# A Two-Helix Interface on AAEL017487-PA: Matching a Basic Helical Surface

## The chemical problem

The target is AAEL017487-PA, a protein from Culicinae, the mosquito subfamily; the sequence shown may be one domain of it.

Target sequence: MKTYGPQRTKDSQQPLHVEGFEFPLTQEYDIERLEVAISDDAIRDQYIRYLAAKKPPKKDLVECFSQFFADSAMVNFNWNGFSNHRFPKKAMRSYGVFTYCMLKAWSAEGLTENLLQIKLKRTVEKINNRRNVQHSKRRRKARLLNAEKNK

The binder is a minibinder of 90 residues.

Starting design: SKEEKKKKYLEELININGQIAKDFKKDMKEIKEATKKAKKALKKAKSKEEKEEAEEELENAKKGKQKSVILFVEDVLYFTEQYLKKIAAA

A model of the two together, with the target as the first chain:
Amino acid sequence: MKTYGPQRTKDSQQPLHVEGFEFPLTQEYDIERLEVAISDDAIRDQYIRYLAAKKPPKKDLVECFSQFFADSAMVNFNWNGFSNHRFPKKAMRSYGVFTYCMLKAWSAEGLTENLLQIKLKRTVEKINNRRNVQHSKRRRKARLLNAEKNK
Amino acid sequence: SKEEKKKKYLEELININGQIAKDFKKDMKEIKEATKKAKKALKKAKSKEEKEEAEEELENAKKGKQKSVILFVEDVLYFTEQYLKKIAAA
Repeated sequence: MKTYGPQRTKDSQQPLHVEGFEFPLTQEYDIERLEVAISDDAIRDQYIRYLAAKKPPKKDLVECFSQFFADSAMVNFNWNGFSNHRFPKKAMRSYGVFTYCMLKAWSAEGLTENLLQIKLKRTVEKINNRRNVQHSKRRRKARLLNAEKNK
Repeated sequence: SKEEKKKKYLEELININGQIAKDFKKDMKEIKEATKKAKKALKKAKSKEEKEEAEEELENAKKGKQKSVILFVEDVLYFTEQYLKKIAAA
């Protein structure tokens, strides 16, 4: 039966990917999986290269964060892990996914630890604002629906 | 030298606060645009639902402004305190 030799591809044209992950991550569980997975040097390097390649140079991280992490994945995160509620949030500052890897990916374009903290705190605030706006719209719609039912 | 070290910390603080201010100015511009859009929609509203939606957009812009101001003040205070400590210890 047939044999044909393997067709070699150029290493410079290998697909850019992170094995086992599709971005943006849409669930919190996917972030936890990635945090575990980056203990493997190969996966960590893939993720760092993915971050570096997919973020437009000099683009504000706040504006492109959703390319990597959907709002739905970030519901229980903030920078410090502090909350005014009974349930503490998860601290982004303790995840290599958001710290070591992002610094490695973007230090060449000037990202520092202080700037990363500023940008990630602002990102969370924007996510929270979007969620609050959505919740407000749902409450108004429910109120108007109830008013129509009671006429 | 100690003087050069203090000068470098001050320059870093100015740069960090400059970035915080730039982000805040961007937020204020977006809030201004959202407020203008909502006021225009309120003026043109012909139904109770359209009026309530425009009023909600105005309230959301107001709340967004308040949160942006709080974050701005918190960040400026945090980094100013960190860097004044570094300068005093130098």

Every structure and every effect on binding described here was computed; nothing was measured at the bench.

The site is mostly helical and rich in positive charge: K119, K121, R122, K126, R139, R140 and R143 of the target all lie in or near it. Among them sit small apolar patches, chiefly L115, I118, V133 and L144, and a few acids, including D60 and E125. A binder must therefore answer the charge and cover the patches at the same time.

The starting design did so with two helices. On helix 1, I16, Q19 and I20 packed along target N114, L115 and I118, while D23, D27 and E30 formed salt bridges with K119, R122 and K126, and K26 paired with D60 and E63. On helix 2, E56 met S136 and R140, N60 lay against V133, L71 covered K121, R122 and E125, D75 paired with K121, and F79 packed on N114 and I118. In each round below, mutations were made in the parent, the best design so far.

## E49→M/E52→P/N60→V

This round changed three helix 2 positions: E49→M, E52→P and N60→V. The likely effect of the combination was that binding got much weaker, so the starting design remained the parent. E49 and E52 had only grazed target L144. M49 packed on L144 and A147, P52 made slight contact with R143, and V60 exchanged N60's packing on V133 for light touches on N132, V133 and S136. Proline is a poor fit within a helix, which may have outweighed the added contact, though the three effects cannot be separated.

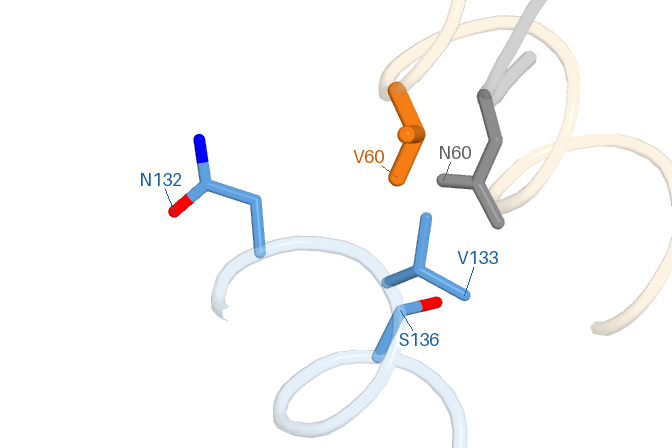
The N60→V mutation near target N132, V133 and S136, with the old side chain in gray, the new one in orange and the target's residues in blue. The close-ups each come from a single predicted structure, whose polar contacts are dashed; the text counts only contacts that most of the models share.

## E30→A/Y78→W/F79→D

Here E30→A on helix 1 was joined by Y78→W and F79→D on helix 2. Against the target, the triple mutant was predicted to perform far worse than the parent, which was kept. In the parent, E30 had a salt bridge with K126, Y78 lightly touched Q117, and F79 packed on N114 and I118. The model of the mutant was too uncertain to assign new contacts. A plausible inference is that a charged aspartate suited the apolar I118 badly, but the loss of E30's charge could also have contributed.

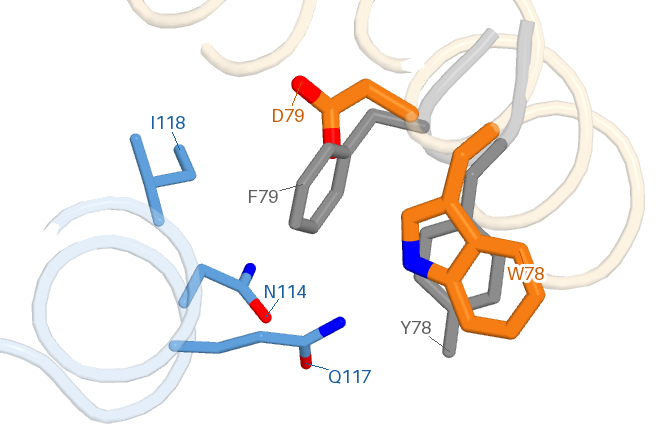
The F79→D and Y78→W mutations near target N114, Q117 and I118, with the variant laid onto the earlier design's pose.

## F79→Y

This single mutation added a hydroxyl group to the ring at position 79. With it engineered into the binder, the target was expected to find a looser partner, and the parent stayed as it was. Y79 still packed on N114 and I118 and even gained hydrogen bonds to Q117 and the backbone of N114. Elsewhere, L71 lost its packing on K121. The new polar group may have cost more than its hydrogen bonds returned beside apolar I118; a contact list alone would have suggested the opposite result.

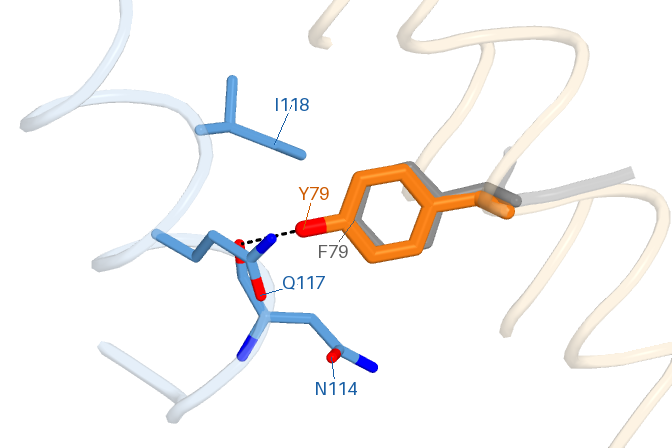
The F79→Y mutation near target N114, Q117 and I118.

## E56→Q

This mutation replaced a negative side chain with a neutral one of similar size. What it did to predicted binding was weaken it, and E56 was retained. E56 had made a salt bridge with R140, hydrogen bonds to S136 and the backbone of K137, and packing contacts with S136 and R140. Q56 kept only the hydrogen bond and packing to S136. The likely reason is the lost charge, since a neutral amide cannot form a salt bridge with arginine.

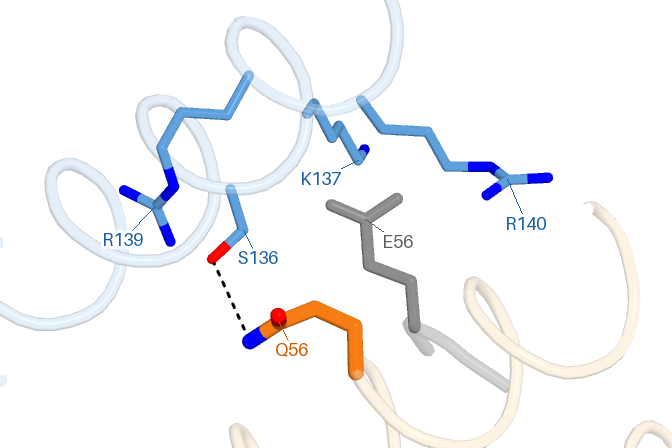
The E56→Q mutation near target S136, K137, R139 and R140.

## L71→A

At position 71 on helix 2, leucine was cut back to alanine. The likely effect was that binding got much weaker, and the parent did not change. L71 had packed across K121, R122 and E125, whereas A71 only brushed E125. The smaller side chain probably left much of that surface uncovered.

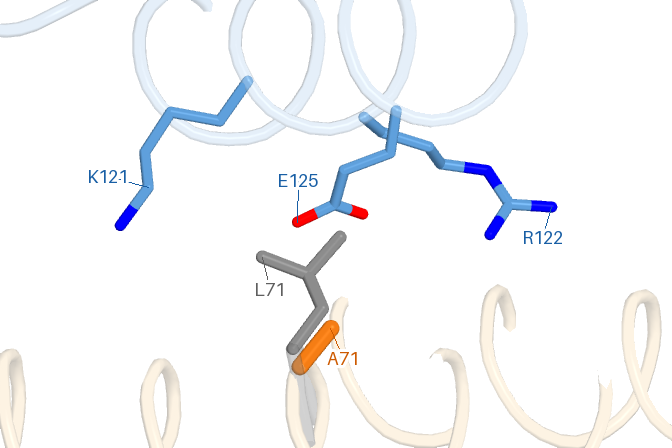
The L71→A mutation near target K121, R122 and E125.

## N60→F

This mutation placed a large aromatic ring where N60 had packed on V133. Against the target, the F60 form was predicted to perform worse than the parent, so N60 stayed. F60 did reach further, packing on N132 and S136 as well as V133. Extra contact evidently did not translate into a better prediction; perhaps a bulky apolar group was poorly matched to the polar N132 and S136.

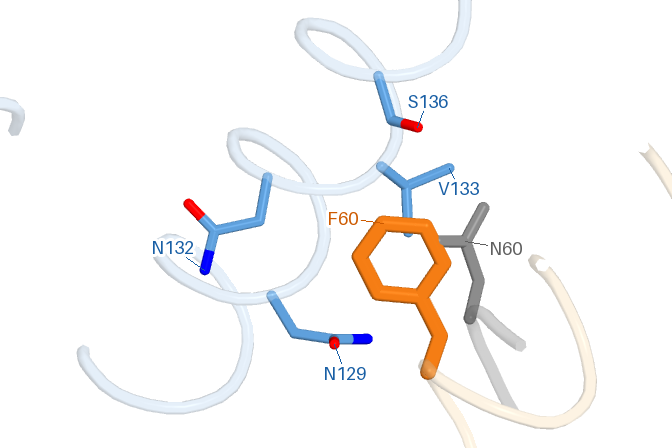
The N60→F mutation near target N129, N132, V133 and S136.

## E56→F

Position 56 was changed again, this time from glutamate to phenylalanine. With this mutation in the binder, the target was expected to find a much looser partner, and E56 was kept once more. The salt bridge with R140 and both hydrogen bonds disappeared, leaving F56 with faint contacts to S136, R139 and R140. An uncharged ring probably could not replace a negative group among these basic residues.

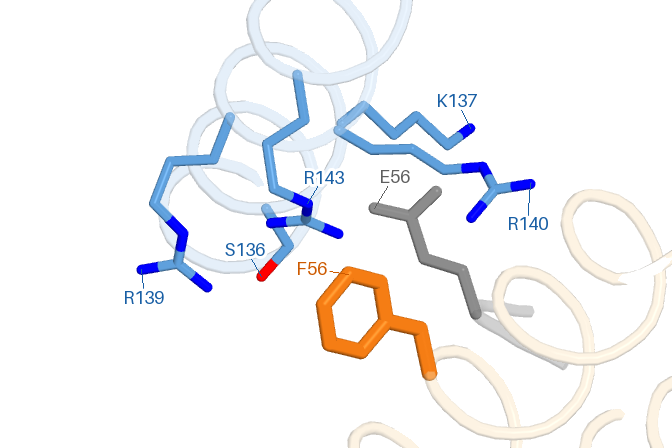
The E56→F mutation near target S136, K137, R139, R140 and R143.

## E56→D

This mutation kept the negative charge at position 56 but shortened the side chain. What it did to predicted binding was strengthen it, and the E56→D design became the new parent. D56 held the salt bridge with R140 while giving up the hydrogen bonds to S136 and the K137 backbone. Retaining the charge fits the result, but the contacts do not explain why aspartate surpassed glutamate.

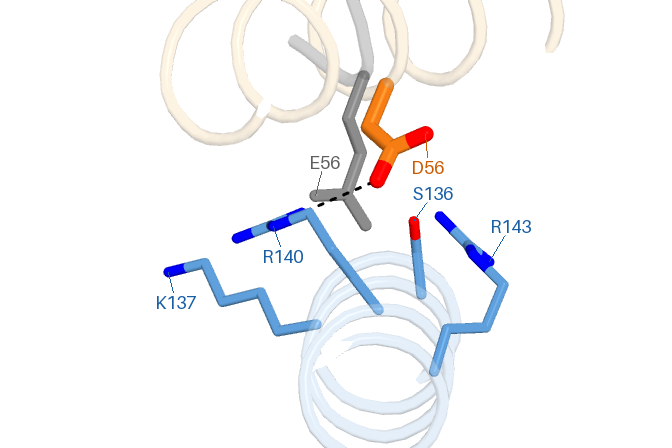
The E56→D mutation near target S136, K137, R140 and R143.

## D27→S/E49→Q/L71→W

Starting from the D56 parent, this round combined D27→S on helix 1 with E49→Q and L71→W on helix 2. The likely effect was that binding got much weaker, and the D56 design was carried on. In that parent, D27 bridged R122 and K126, E49 packed on L144, and L71 packed on K121 and R122. No reliable arrangement emerged for the mutant. Removing D27's charge beside two basic residues is one plausible cause, but the round does not isolate it.

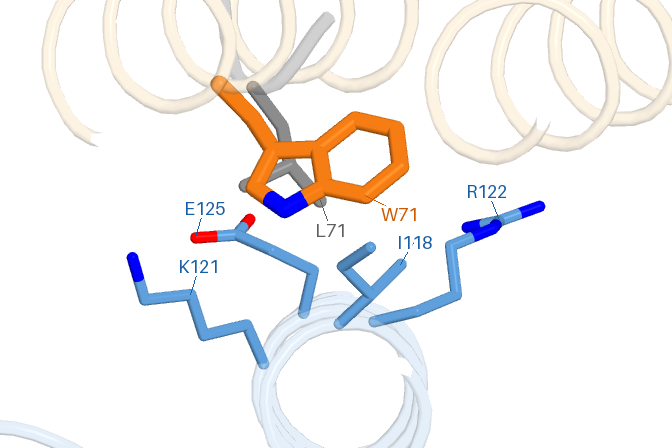
The L71→W mutation near target I118, K121, R122 and E125.

## I20→E/K67→Y/L71→Y

This round joined I20→E on helix 1 to K67→Y and L71→Y on helix 2. Against the target, the combination was predicted to perform far worse than the parent, which remained in place. I20 had packed on I118, K67 on E125, and L71 on K121 and R122. The mutant's placement was again too doubtful to interpret. Putting a charged glutamate against I118 may have been costly, though either tyrosine could share the blame.

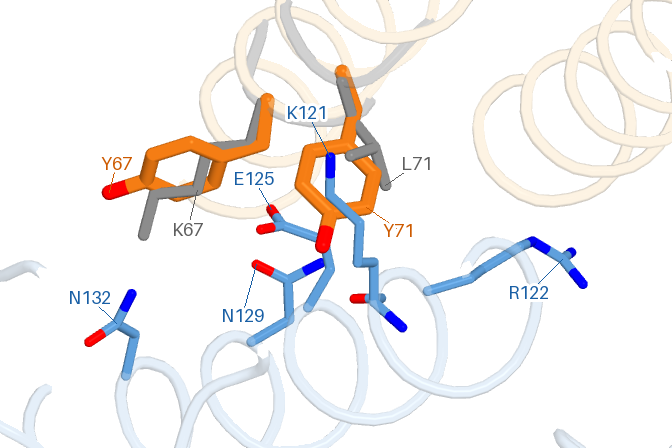
The L71→Y and K67→Y mutations near target K121, R122, E125, N129 and N132, with the variant laid onto the earlier design's pose.

## E30→Q/E53→K/F79→W

The mutations here were E30→Q on helix 1, and E53→K and F79→W on helix 2. With all three in the binder, the target was expected to find a much looser partner, so the parent was unchanged. Q30 lost the salt bridge with K126 and merely touched it. K53 still packed on R140, and W79 still packed on N114, Q117 and I118, but E52 lost its salt bridge with R143 and L71 its packing on K121. Less negative charge facing a basic surface is the likeliest common thread.

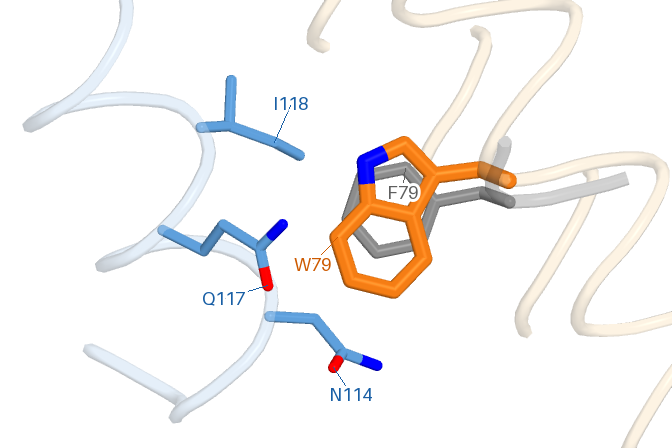
The F79→W mutation near target N114, Q117 and I118.

## G64→F/D75→L/Y78→Q

Three helix 2 mutations were combined: G64→F, D75→L and Y78→Q. What they did to predicted binding was strengthen it, and all three were carried into the new parent. F64 packed on N129, which G64 had scarcely touched. L75 gave up D75's salt bridge with K121 but packed on I118, while Q78 formed hydrogen bonds to Q117 and K121. K67 lost its packing on E125. The added apolar and polar contacts may together have repaid the lost salt bridge; no single mutation can claim the gain.

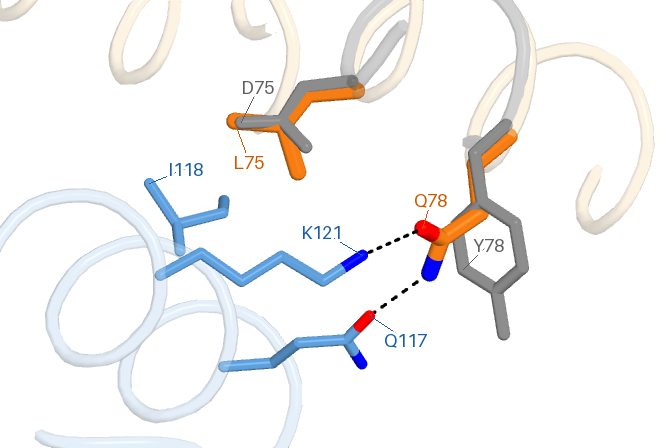
The D75→L and Y78→Q mutations near target Q117, I118 and K121.

## E49→F/L71→Y/Q78→N

In the updated parent, this round introduced E49→F, L71→Y and Q78→N. The likely effect was that binding got much weaker, and the parent was retained. F49 packed on R140 instead of L144. Y71 kept its packing on K121 and R122 but lost E125, despite new hydrogen bonds to the backbones of I118 and R122. N78 held no lasting contact, perhaps because its side chain is shorter than glutamine's, but the separate contributions remain unknown.

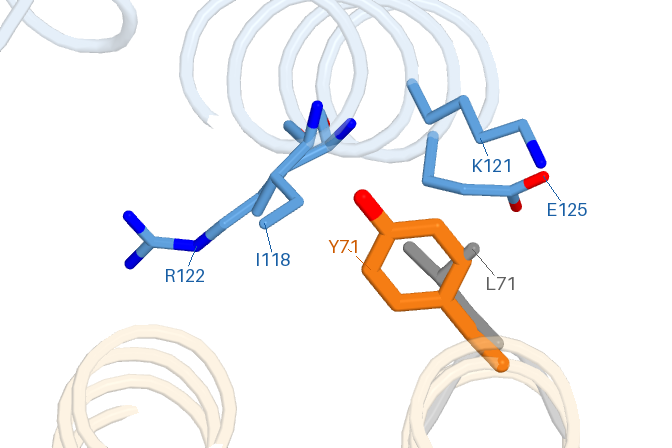
The L71→Y mutation near target I118, K121, R122 and E125.

## D23→E/K26→L/Q78→Y

This round paired D23→E and K26→L on helix 1 with Q78→Y on helix 2. Against the target, the triple mutant was predicted to perform about on a par with the parent, which was not replaced. E23 kept the salt bridges with K119 and R122 and packed more widely, although it remained near the like-charged D60. L26 lost the salt bridge with D60, and Y78 lost its hydrogen bonds, only touching Q117. Gains and losses may have offset each other.

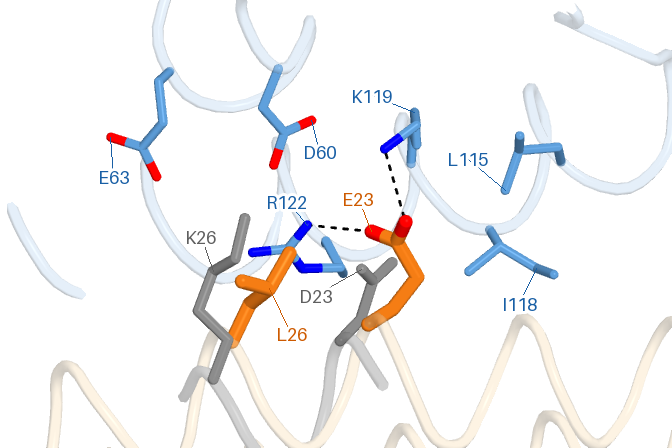
The D23→E and K26→L mutations near target D60, E63, L115, I118, K119 and R122.

## E53→F

This mutation put an aromatic ring in place of the glutamate that packed on R140. With it in the binder, the target was expected to find an essentially unchanged partner, and E53 was kept. F53 packed on S136, K137 and R140. Around it, D56 shifted its salt bridge from R140 to R139, E52 packed on R143, N60 exchanged packing on V133 for a hydrogen bond to the N132 backbone, and Q78 lost its hydrogen bond to K121. The wider local packing was probably balanced by these losses.

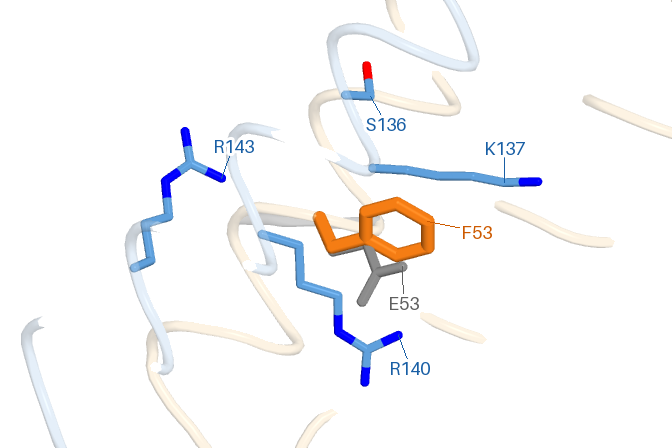
The E53→F mutation near target S136, K137, R140 and R143, with the old binder laid onto the new pose.

## The final design

The best design overall carried E56→D/G64→F/D75→L/Y78→Q and was predicted to bind far better than the starting design.

Final design: SKEEKKKKYLEELININGQIAKDFKKDMKEIKEATKKAKKALKKAKSKEEKEEAEDELENAKKFKQKSVILFVELVLQFTEQYLKKIAAA

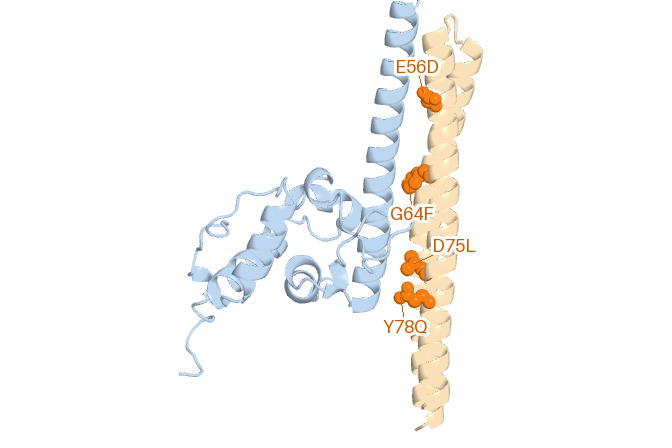
The whole final complex, with the target in pale blue, the binder in pale orange and the side chains that differ from the start as orange spheres.

## What this target wants from a binder

The predictions favor negative charge facing the target's basic residues. Position 56 gives the clearest lesson: aspartate ranked above glutamate, and both ranked above neutral glutamine and phenylalanine. D23, D27 and E30 appear to play similar roles opposite K119, R122 and K126. Glutamate at 23 was tolerated within a mixed round, whereas the losses of charge at 27 and 30 were tested only alongside other mutations.

They also favor apolar side chains of the right size. Leucine at 71 is well supported, because alanine alone was far worse; tyrosine and tryptophan there appeared only in losing combinations. Phenylalanine at 79 is preferred to tyrosine, and I20 seems suited to I118, though its replacement was never tested alone. Asparagine at 60 ranked above phenylalanine, and valine fared badly in company.

F64, L75 and Q78 are best treated as a successful set. Position 53 looks permissive, since phenylalanine matched glutamate. What to avoid is neutralizing position 56, trimming L71, or adding bulk or hydrogen bonds on the assumption that more contact means tighter binding: N60→F and F79→Y both gained contacts and were still predicted to bind less well.